A surface crowded with charged side chains and exposed backbone is awkward to bind, because water already satisfies its polar groups and a binder must make up for whatever it displaces. That was the problem at this site on a CREG-like beta-barrel domain-containing protein from Alphaproteobacteria, where aspartates and arginines lay among a few nonpolar residues. All structures and outcomes here were computed by a predictive model, not measured, and real binding may differ.

Target sequence: MAETPNRENAKSPTAEMPAADKPKLLRDTDDDARALARKLLGDARHMALAVIDAETGFPAASRVLTGIDADGVPVILVSGLAGHTKALDSDPRCSLLAGETGKGDPLAHPRIMAQCLAQRITRDSEDYERIRKIFIARHHKAKLYVDFPDFRFYRLVPQSALLNGGFGRAFALSASELLAENRGKGEK

Starting nanobody (VHH): QVQLVESGGGLVQAGGSLRLSCAVSGRSSVEPNYGWFRQAPGKEREFVATIAGTNDKTLYADSVKGRFTISRDTAKNMVFLQMNSLKIEDTALYYCAVSRITGLGGAQYPRYYDYWGQGTQVTVSS

The predicted pose of the binder on its target:
Amino acid sequence: MAETPNRENAKSPTAEMPAADKPKLLRDTDDDARALARKLLGDARHMALAVIDAETGFPAASRVLTGIDADGVPVILVSGLAGHTKALDSDPRCSLLAGETGKGDPLAHPRIMAQCLAQRITRDSEDYERIRKIFIARHHKAKLYVDFPDFRFYRLVPQSALLNGGFGRAFALSASELLAENRGKGEK
Amino acid sequence: QVQLVESGGGLVQAGGSLRLSCAVSGRSSVEPNYGWFRQAPGKEREFVATIAGTNDKTLYADSVKGRFTISRDTAKNMVFLQMNSLKIEDTALYYCAVSRITGLGGAQYPRYYDYWGQGTQVTVSS
């Protein structure tokens, strides 16, 4: 359920700061930034998931295996007994963090944080069967437990993201920028 | 696609009661939230109540707490709004809506609802 997509502005000069060494905080997005963001989300086999824990009032973070559905939306398969699953059933707001730390300074490596709204996929729906096939193709071992009654798929629909491309390059991306190149997808 | 048809609106005197119904039909691939919103003439659409399909927990606007009750009949795929102790300011066009997100965080915001009915008029007279 996204708003009408807005076109990304062409690169614009920014106002100069008095000190020449002060970096820009956010850059205008371009095709390279959009491609990197989609690659980070698409290639990640797992991500950190942050949820709202309504019982405690604290944020909660966990590692989740991820797939990508036909629309480019991250999907997860999680146990109904897990705290993050209970949290998502209470509040759909969550975030995903993707990007490997690599060698050296972990803050030098590209990563993306996407703010998302969770949708729980109805078992035995047509979308469930499509998502099940996609997820098992990426995570073969999931076939051992995917059909257990307490396991559920969620789509984590991006609303916005912050991409850190490394070397001081930071970008804010909209949902449409994250998903625009996935031309094989069905419904919004 | 999901289709929504409201019924049960009408004219009622202040202090009276009405029960609105929303018949939900069509295919859904996600576990939805069900909401009631209302819009009085010249005003923005405002949140009334929601019930989460995942766990049946509810959220109400402060203006209706204790007077209105949202409920579901899952077997019949119906959503209800029982409205008691009606006030003149409850006069509005009442909409049923369905959201594809989980849980109640943000459920008061119309932008999170994907499908809307045509509405049923409730008029409260003095």
């Amino acid at each position: 359920m996204a708003e009408t997509p807005n076109r990304e502005n062409a690169k614009s000069p920014t106002a100069e700061m008095p000190a020449a060494d002060k970096p820009k905080l956010l850059r205008d997005t371009d095709d390279d930034a959009r491609a990197l963001a989609r690659k980070l989300l698409g290639d990640a086999r797992h991500m950190a998931l942050a949820v709202i824990d309504a019982e405690t009032g604290f944020p909660a973070a966990s590692r989740v295996l991820t797939g990508i559905d036909a629309d480019g939306v991250p999907v997860i398969l999680v146990s109904g007994l897990a705290g993050h699953t209970k949290a998502l059933d209470s509040d759909p707001r969550c975030s995903l963090l993707a990007g490997e730390t690599g060698k050296g300074d972990p803050l030098a490596h590209p990563r993306i944080m996407a703010q998302c709204l969770a949708q729980r996929i109805t078992r035995d729906s047509e979308d469930y069967e499509r998502i099940r096939k996609i997820f098992i193709a990426r995570h073969h071992k999931a076939k051992l437990y995917v059909d257990f009654p307490d396991f559920r798929f969620y789509r984590l629909v991006p609303q916005s993201a912050l991409l850190n491309g490394g070397f001081g390059r930071a970008f804010a991306l909209s949902a449409s920028e994250l998903l625009a190149e996935n031309r094989g997808k069905g419904e919004k | 696609q999901v289709q929504l048809v409201e019924s049960g609106g009408g004219l009622v005197q202040a202090g009276g009661s009405l029960r609105l119904s929303c018949a939900v039909s069509g295919r859904s691939s996600v576990e939805p939230n069900y909401g009631w919103f209302r819009q009085a003439p010249g005003k923005e659409r405002e949140f009334v109540a929601t019930i989460a399909g995942t766990n049946d927990k509810t959220l109400y606007a402060d203006s209706v707490k204790g007077r209105f009750t949202i409920s579901r009949d899952t077997a019949k795929n119906m959503v209800f709004l029982q409205m008691n102790s009606l006030k003149i300011e409850d006069t509005a066009l009442y909409y049923c809506a369905v959201s594809r997100i989980t849980g109640l965080g943000g459920a008061q915001y119309p932008r999170y609802y994907d499908y809307w009915g045509q509405g049923t008029q409730v008029t409260v007279s003095s």

Residues are numbered sequentially along each chain, not by an antibody scheme. In the starting model, the nanobody's CDR1 loop lay along target Gln119 to Thr122 and reached Asp127, while CDR2 met target Asp89 and Arg120. CDR3 paired with the backbone of target Asp89, Ser90 and Ala118 and covered Pro92 and Leu117. This design was the initial reference, and a mutant replaced the reference only by outranking it.

Mutating glycine 105 to alanine was predicted to be strongly deleterious. This CDR3 glycine had only grazed target Ser90 to Arg93, yet the mutant could not be placed confidently on the target. Such light contacts did not explain so large an effect.

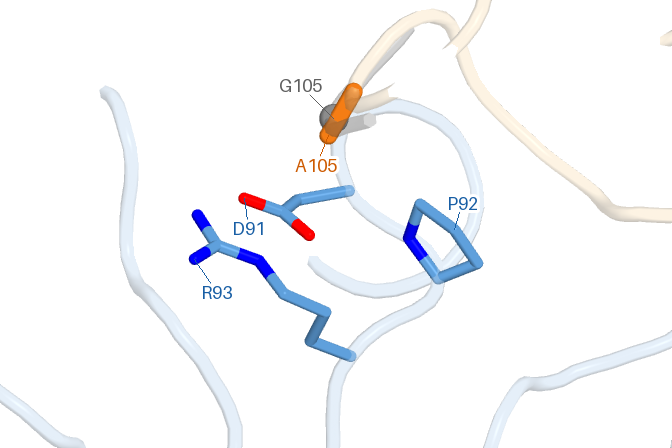
Glycine 105 to alanine beside target Asp91, Pro92 and Arg93, with the old residue gray, the new one orange and target residues blue. Throughout, dashed lines are the polar contacts of just the one model drawn; the description keeps to bonds found in a majority of the models.

Changing glycine 103 to tryptophan left the mutant far behind in the prediction. Binder Gly103 had formed a backbone hydrogen bond with target Asp89, and no reliable pose remained afterwards. A loop pressed so close to the target probably had little room for an indole ring.

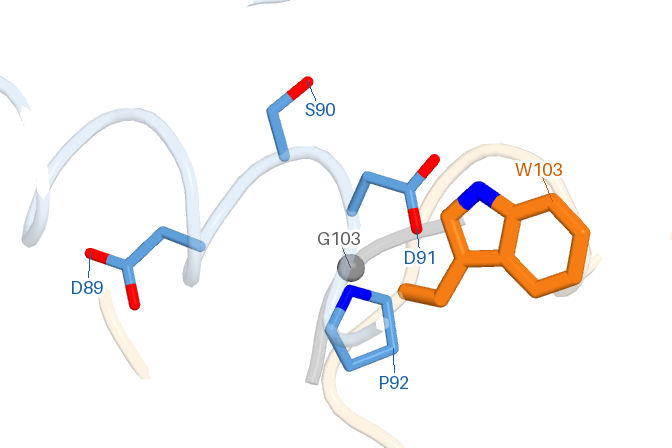
Glycine 103 to tryptophan, with target Asp89, Ser90, Asp91 and Pro92.

Serine 29 to arginine, together with tyrosine 112 to phenylalanine, came out far behind. In CDR1, Ser29 had paired with the backbone of target Thr122 and hydrogen-bonded to Asp127, while binder Tyr112 rested on target Leu117. The mutant's placement was uncertain. Arginine might have complemented the aspartate's charge but been too long for so close a contact, though neither mutation was tested alone.

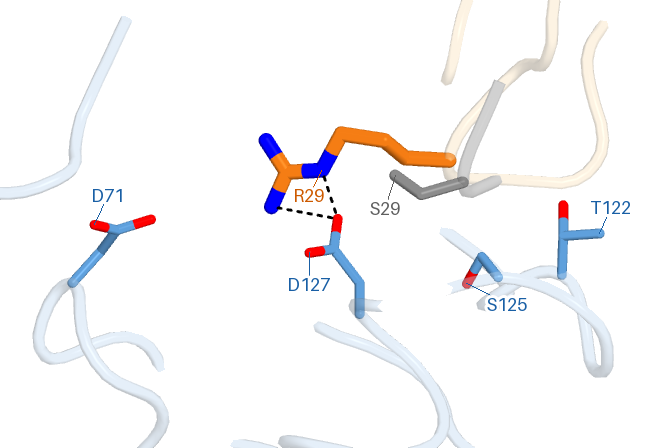
Serine 29 to arginine, with target Asp71, Thr122, Ser125 and Asp127.

The pairing of threonine 54 to lysine with glycine 103 to serine was predicted to be highly deleterious. In CDR2, Thr54 had hydrogen-bonded to the backbone of target Asp89 and lain against Asp89 and Arg120. No dependable complex emerged. Lysine may have been repelled by that arginine, or serine may have disturbed the backbone pairing at binder position 103.

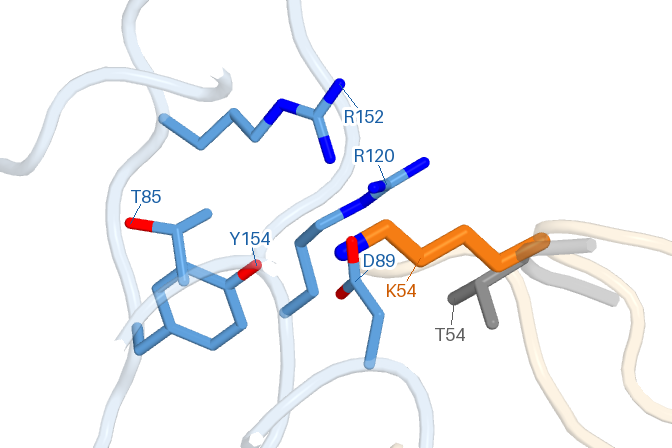
Threonine 54 to lysine, overlaid on the reference pose near target Asp89, Arg120 and Tyr154.

With serine 29 to tyrosine and isoleucine 101 to threonine, the design fell far behind the reference. Binder Ile101 had covered the nonpolar target residues Pro92 and Leu117, which a smaller, polar threonine would probably shield less well. Tyrosine also put a large ring where serine had met target Asp127. Without a trustworthy pose, both explanations remained conjecture.

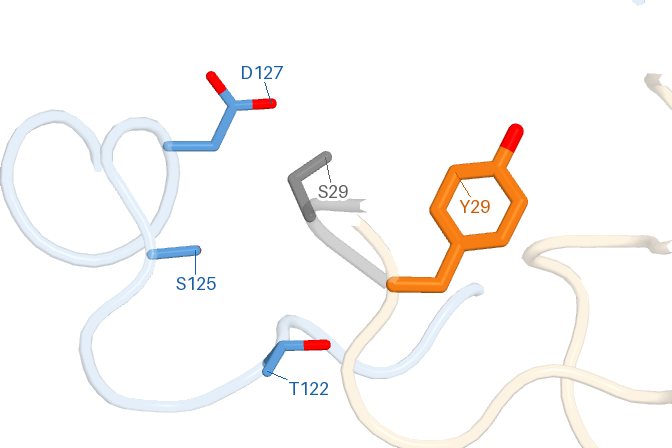
Serine 29 to tyrosine, overlaid on the reference pose near target Thr122, Ser125 and Asp127.

Serine 29 to phenylalanine plus threonine 54 to glutamate was strongly deleterious in the prediction. The mutations removed hydroxyls that had faced target Asp127 and Asp89, respectively, and the model found no convincing arrangement. Phenylalanine offered an aspartate no side-chain hydrogen bond, and glutamate may have brought like charge too near Asp89.

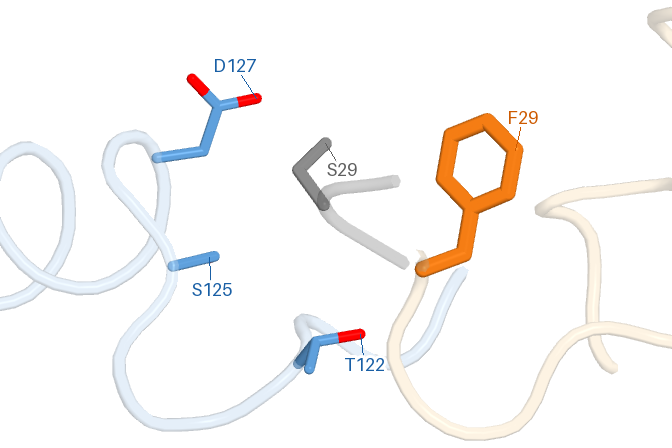
Serine 29 to phenylalanine, overlaid on the reference pose near target Thr122, Ser125 and Asp127.

A mutant carrying valine 30 to threonine and glycine 105 to threonine came out behind. Binder Val30 had leaned on target Gln119 and made a backbone hydrogen bond to Thr122, whereas the mutant's contacts could not be assigned with confidence. Threonine kept valine's shape while adding polarity, but position 105 had already proved sensitive to alanine, so either mutation could have been responsible.

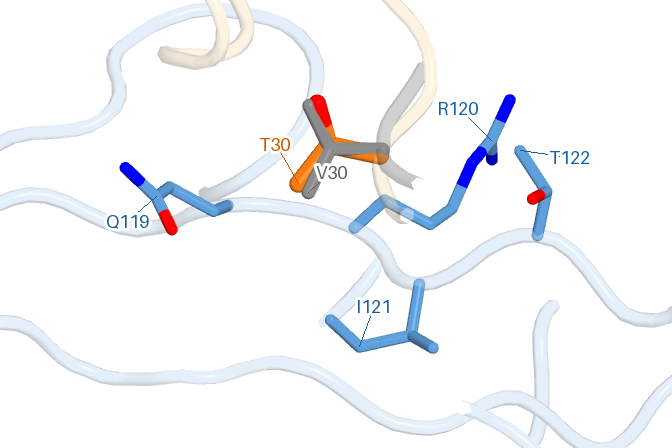
Valine 30 to threonine, with target Gln119, Arg120, Ile121 and Thr122.

Mutating threonine 54 to isoleucine was predicted to be beneficial, and this mutant became the reference. Ile54 gave up the hydrogen bond to target Asp89 but stayed against Asp89 and Arg120. Nearby, binder Thr102 lost its hydrogen bond to target Leu88 and its packing against Gln119 and Arg120. The contacts alone therefore did not explain the gain. Possibly isoleucine, branched like threonine but larger and nonpolar, better covered the carbon portions of the charged side chains.

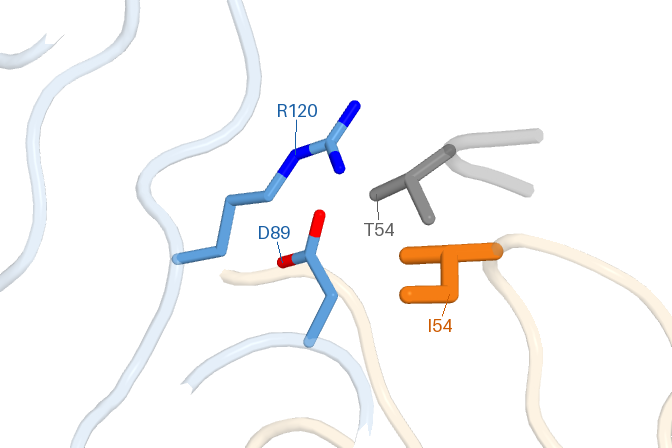
Threonine 54 to isoleucine, with target Asp89 and Arg120.

Threonine 102 to methionine, combined with glycine 106 to leucine, came out ahead, and both mutations were carried forward. Binder Thr102 had rested on target Ala118 and paired with its backbone. Met102 preserved this and also reached target Asp89, Gln119, Arg120 and Tyr154. Leu106 settled against target Pro92 and Arg93, where glycine had made no lasting contact. The broader packing plausibly outweighed a lost hydrogen bond between binder Arg100 and target Gln119, although the credit could not be divided between the mutations.

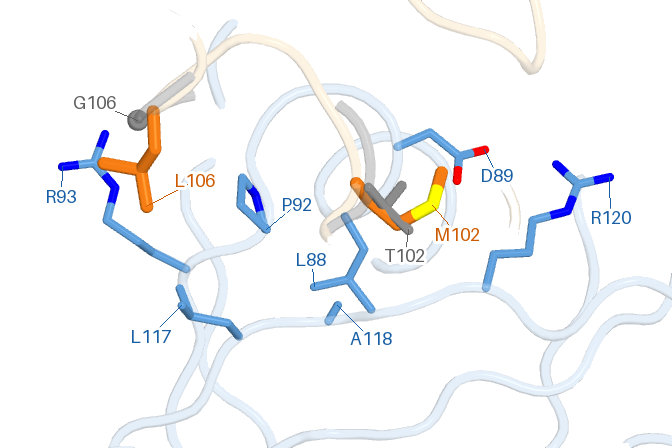
Threonine 102 to methionine and glycine 106 to leucine, with target Asp89, Pro92, Arg93, Ala118 and Arg120.

Changing arginine 100 to glutamine and methionine 102 to tryptophan put the design far behind. Binder Arg100 had sat near the like charge of target Arg155, so a neutral residue might have seemed helpful, but the mutant had no credible pose. Rigid tryptophan may have failed to fit where flexible methionine lay among target Asp89, Arg120 and Tyr154, or the arginine may have mattered more than its contacts suggested.

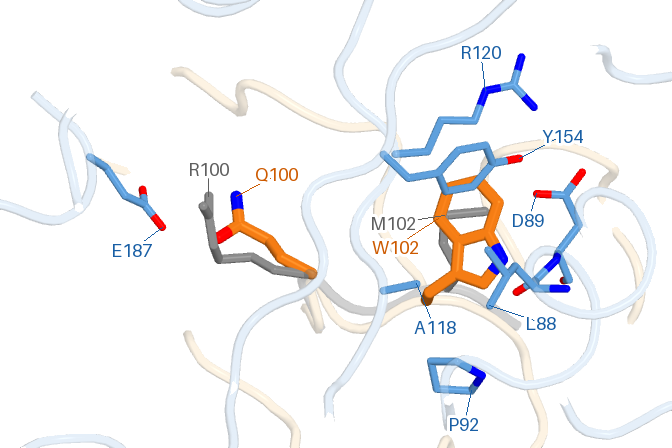
Methionine 102 to tryptophan and arginine 100 to glutamine, overlaid on the reference pose near target Asp89, Ala118, Arg120 and Tyr154.

For arginine 100 to tryptophan with leucine 104 to phenylalanine, the prediction was strongly deleterious. Binder Leu104 had held target Ser90 through a backbone hydrogen bond, which a larger side chain would not obviously improve. The charge near target Arg155 was again removed, and again the complex was poorly defined. The added aromatic bulk may have distorted CDR3.

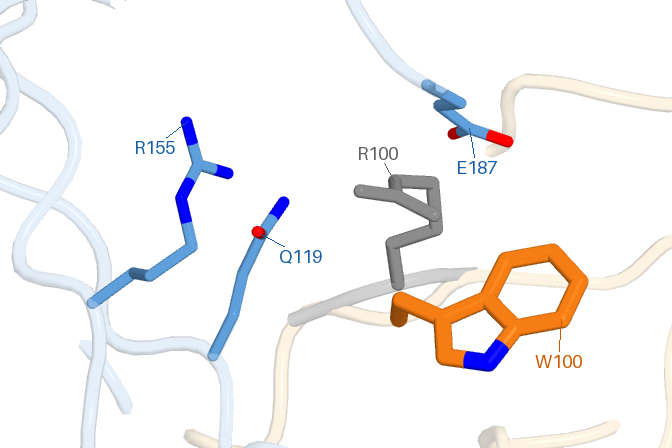
Arginine 100 to tryptophan, overlaid on the reference pose near target Gln119, Arg155 and Glu187.

Serine 28 to lysine and leucine 104 to threonine together came out behind. Binder Lys28 only brushed target Thr122 and Ser125, much as serine had brushed Thr122, and Thr104 retained the backbone bond to target Ser90. Binder Glu31, however, no longer packed against Thr122, suggesting an indirect cost with little gained in exchange.

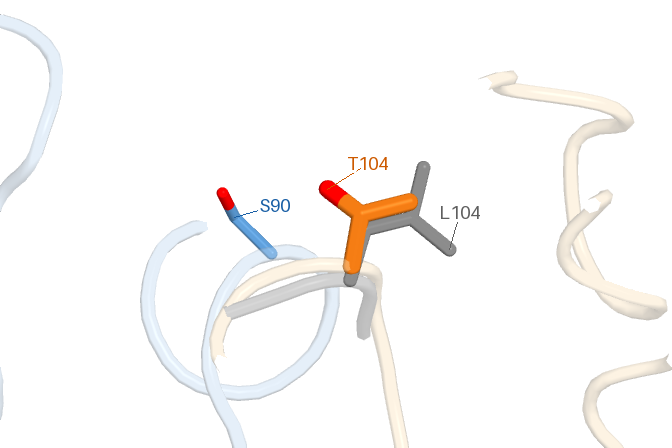
Leucine 104 to threonine, with target Ser90.

The mutation of arginine 111 to glutamate was predicted to be deleterious. This CDR3 arginine had made no persistent target contact. In the mutant the pose shifted, and Glu111 lightly touched target Ser12 and Ala15. Reversing a charge outside the interface may thus have altered how the loop was presented.

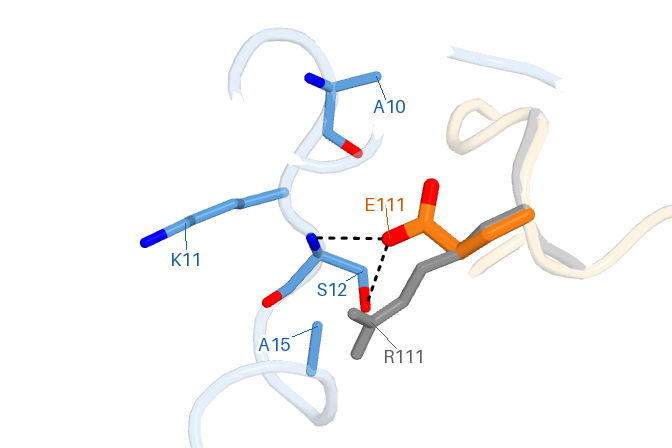
Arginine 111 to glutamate, with the reference binder overlaid on the new pose near target Ala10, Lys11, Ser12 and Ala15.

With serine 29 to asparagine and glycine 105 to lysine, the mutant came out ahead and became the reference. Binder Asn29 kept serine's hydrogen bonds to target Thr122 and Asp127 and extended its packing to Ser125. Binder Gly105 had by now acquired a backbone bond to target Ser90, which Lys105 exchanged for contact with Asp91. A compact amide and a positive charge both plausibly suited their neighboring aspartates. Whichever mattered more, position 105 evidently did not require glycine in this background.

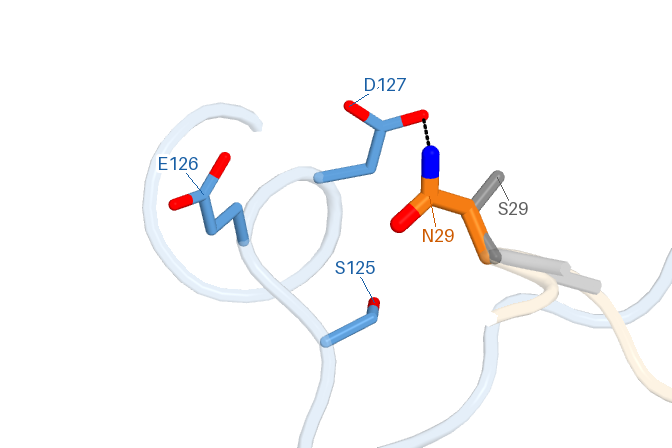
Serine 29 to asparagine, with target Ser125, Glu126 and Asp127.

Serine 28 to threonine, alongside lysine 105 to glycine, was predicted to be strongly deleterious. Gly105 regained the backbone bond to target Ser90 but gave up the packing against Asp91. In CDR1, Thr28 lost serine's faint contacts, Asn29 lost its hydrogen bond to target Asp127, and Glu31 lost those to target Thr122. The result was consistent with a useful lysine, but the loosening of CDR1 could also have accounted for it.

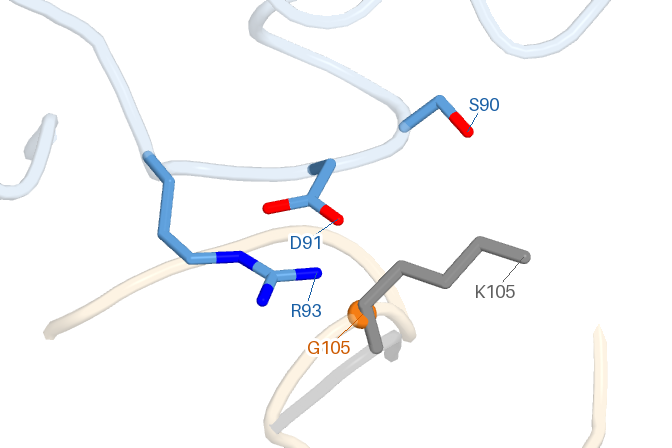
Lysine 105 to glycine, with target Ser90, Asp91 and Arg93.

Combining asparagine 29 to threonine with arginine 100 to histidine left the mutant behind in the prediction. Thr29 reproduced asparagine's contacts, and binder Val30 gained packing against target Ile121. Binder Arg100 had lain against target Gln119 in this reference, whereas His100 merely skimmed Ala118 and Gln119. That pointed tentatively to histidine's shorter reach as the cost.

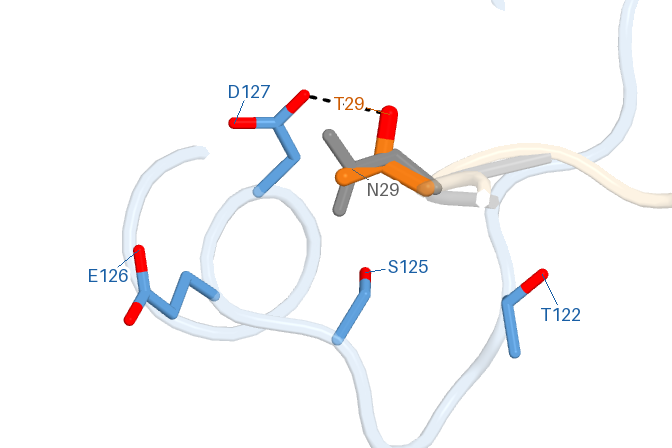
Asparagine 29 to threonine, with target Thr122, Ser125, Glu126 and Asp127.

Arginine 100 to phenylalanine plus leucine 106 to tryptophan came out far behind. Phe100 still met target Gln119, without the repulsion from Arg155, and Trp106 kept contact with target Pro92 and Arg93 while adding packing and a hydrogen bond to Asp91. However, binder Leu104 lost its backbone bond to target Ser90, and Lys105 no longer rested on Asp91. Tryptophan may have won its contacts by displacing its neighbors, though losing the arginine could also have contributed.

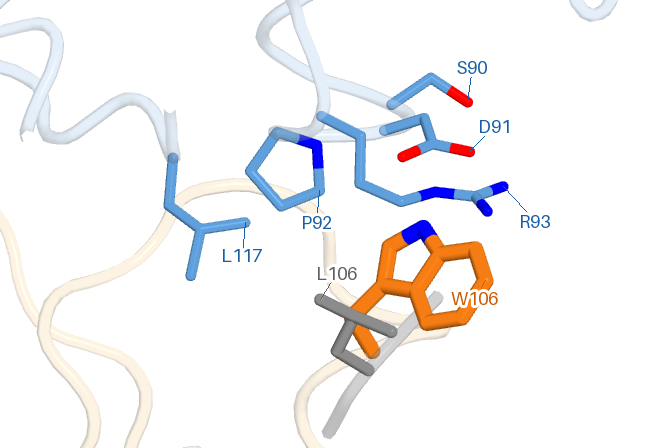
Leucine 106 to tryptophan, with target Ser90, Asp91, Pro92, Arg93 and Leu117.

The best design overall carried serine 29 to asparagine, threonine 54 to isoleucine, threonine 102 to methionine, glycine 105 to lysine and glycine 106 to leucine. It came out far ahead of the starting nanobody, with a confidently predicted interface.

Final sequence: QVQLVESGGGLVQAGGSLRLSCAVSGRSNVEPNYGWFRQAPGKEREFVATIAGINDKTLYADSVKGRFTISRDTAKNMVFLQMNSLKIEDTALYYCAVSRIMGLKLAQYPRYYDYWGQGTQVTVSS

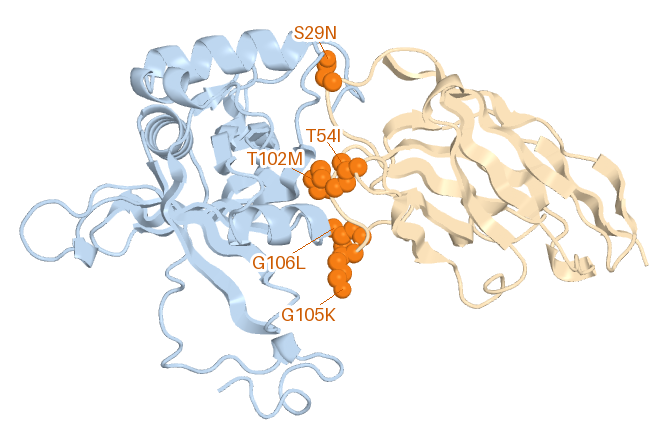
The whole final complex, with the target pale blue, the binder pale orange and side chains that differ from the start as orange spheres.

The predictions favored a binder anchored by backbone hydrogen bonds, from binder positions 29 and 31 to target Thr122 and Arg120, and from 102, 103 and 104 to target Ala118, Asp89 and Ser90. Around these anchors they favored nonpolar, nonaromatic side chains: Ile54 against target Asp89 and Arg120, flexible Met102 reaching target Tyr154, and Ile101 and Leu106 around target Pro92. The target's Asp127 was best matched by a compact hydrogen-bonding residue at binder position 29, and its Asp91 by lysine at 105. Of the retained mutations, only Ile54 was tested alone.

The predictions disfavored replacing binder Gly103, reversing the charge of Arg111, and putting alanine at 105. Mutants with bulky residues at 29, or aromatic rings at 100, 102, 104 or 106, also fell behind, as did every mutant lacking Arg100 despite its nearness to target Arg155, although each carried a second mutation. Overall, the predictions favored modest extensions of side-chain contact that left the backbone anchors in place.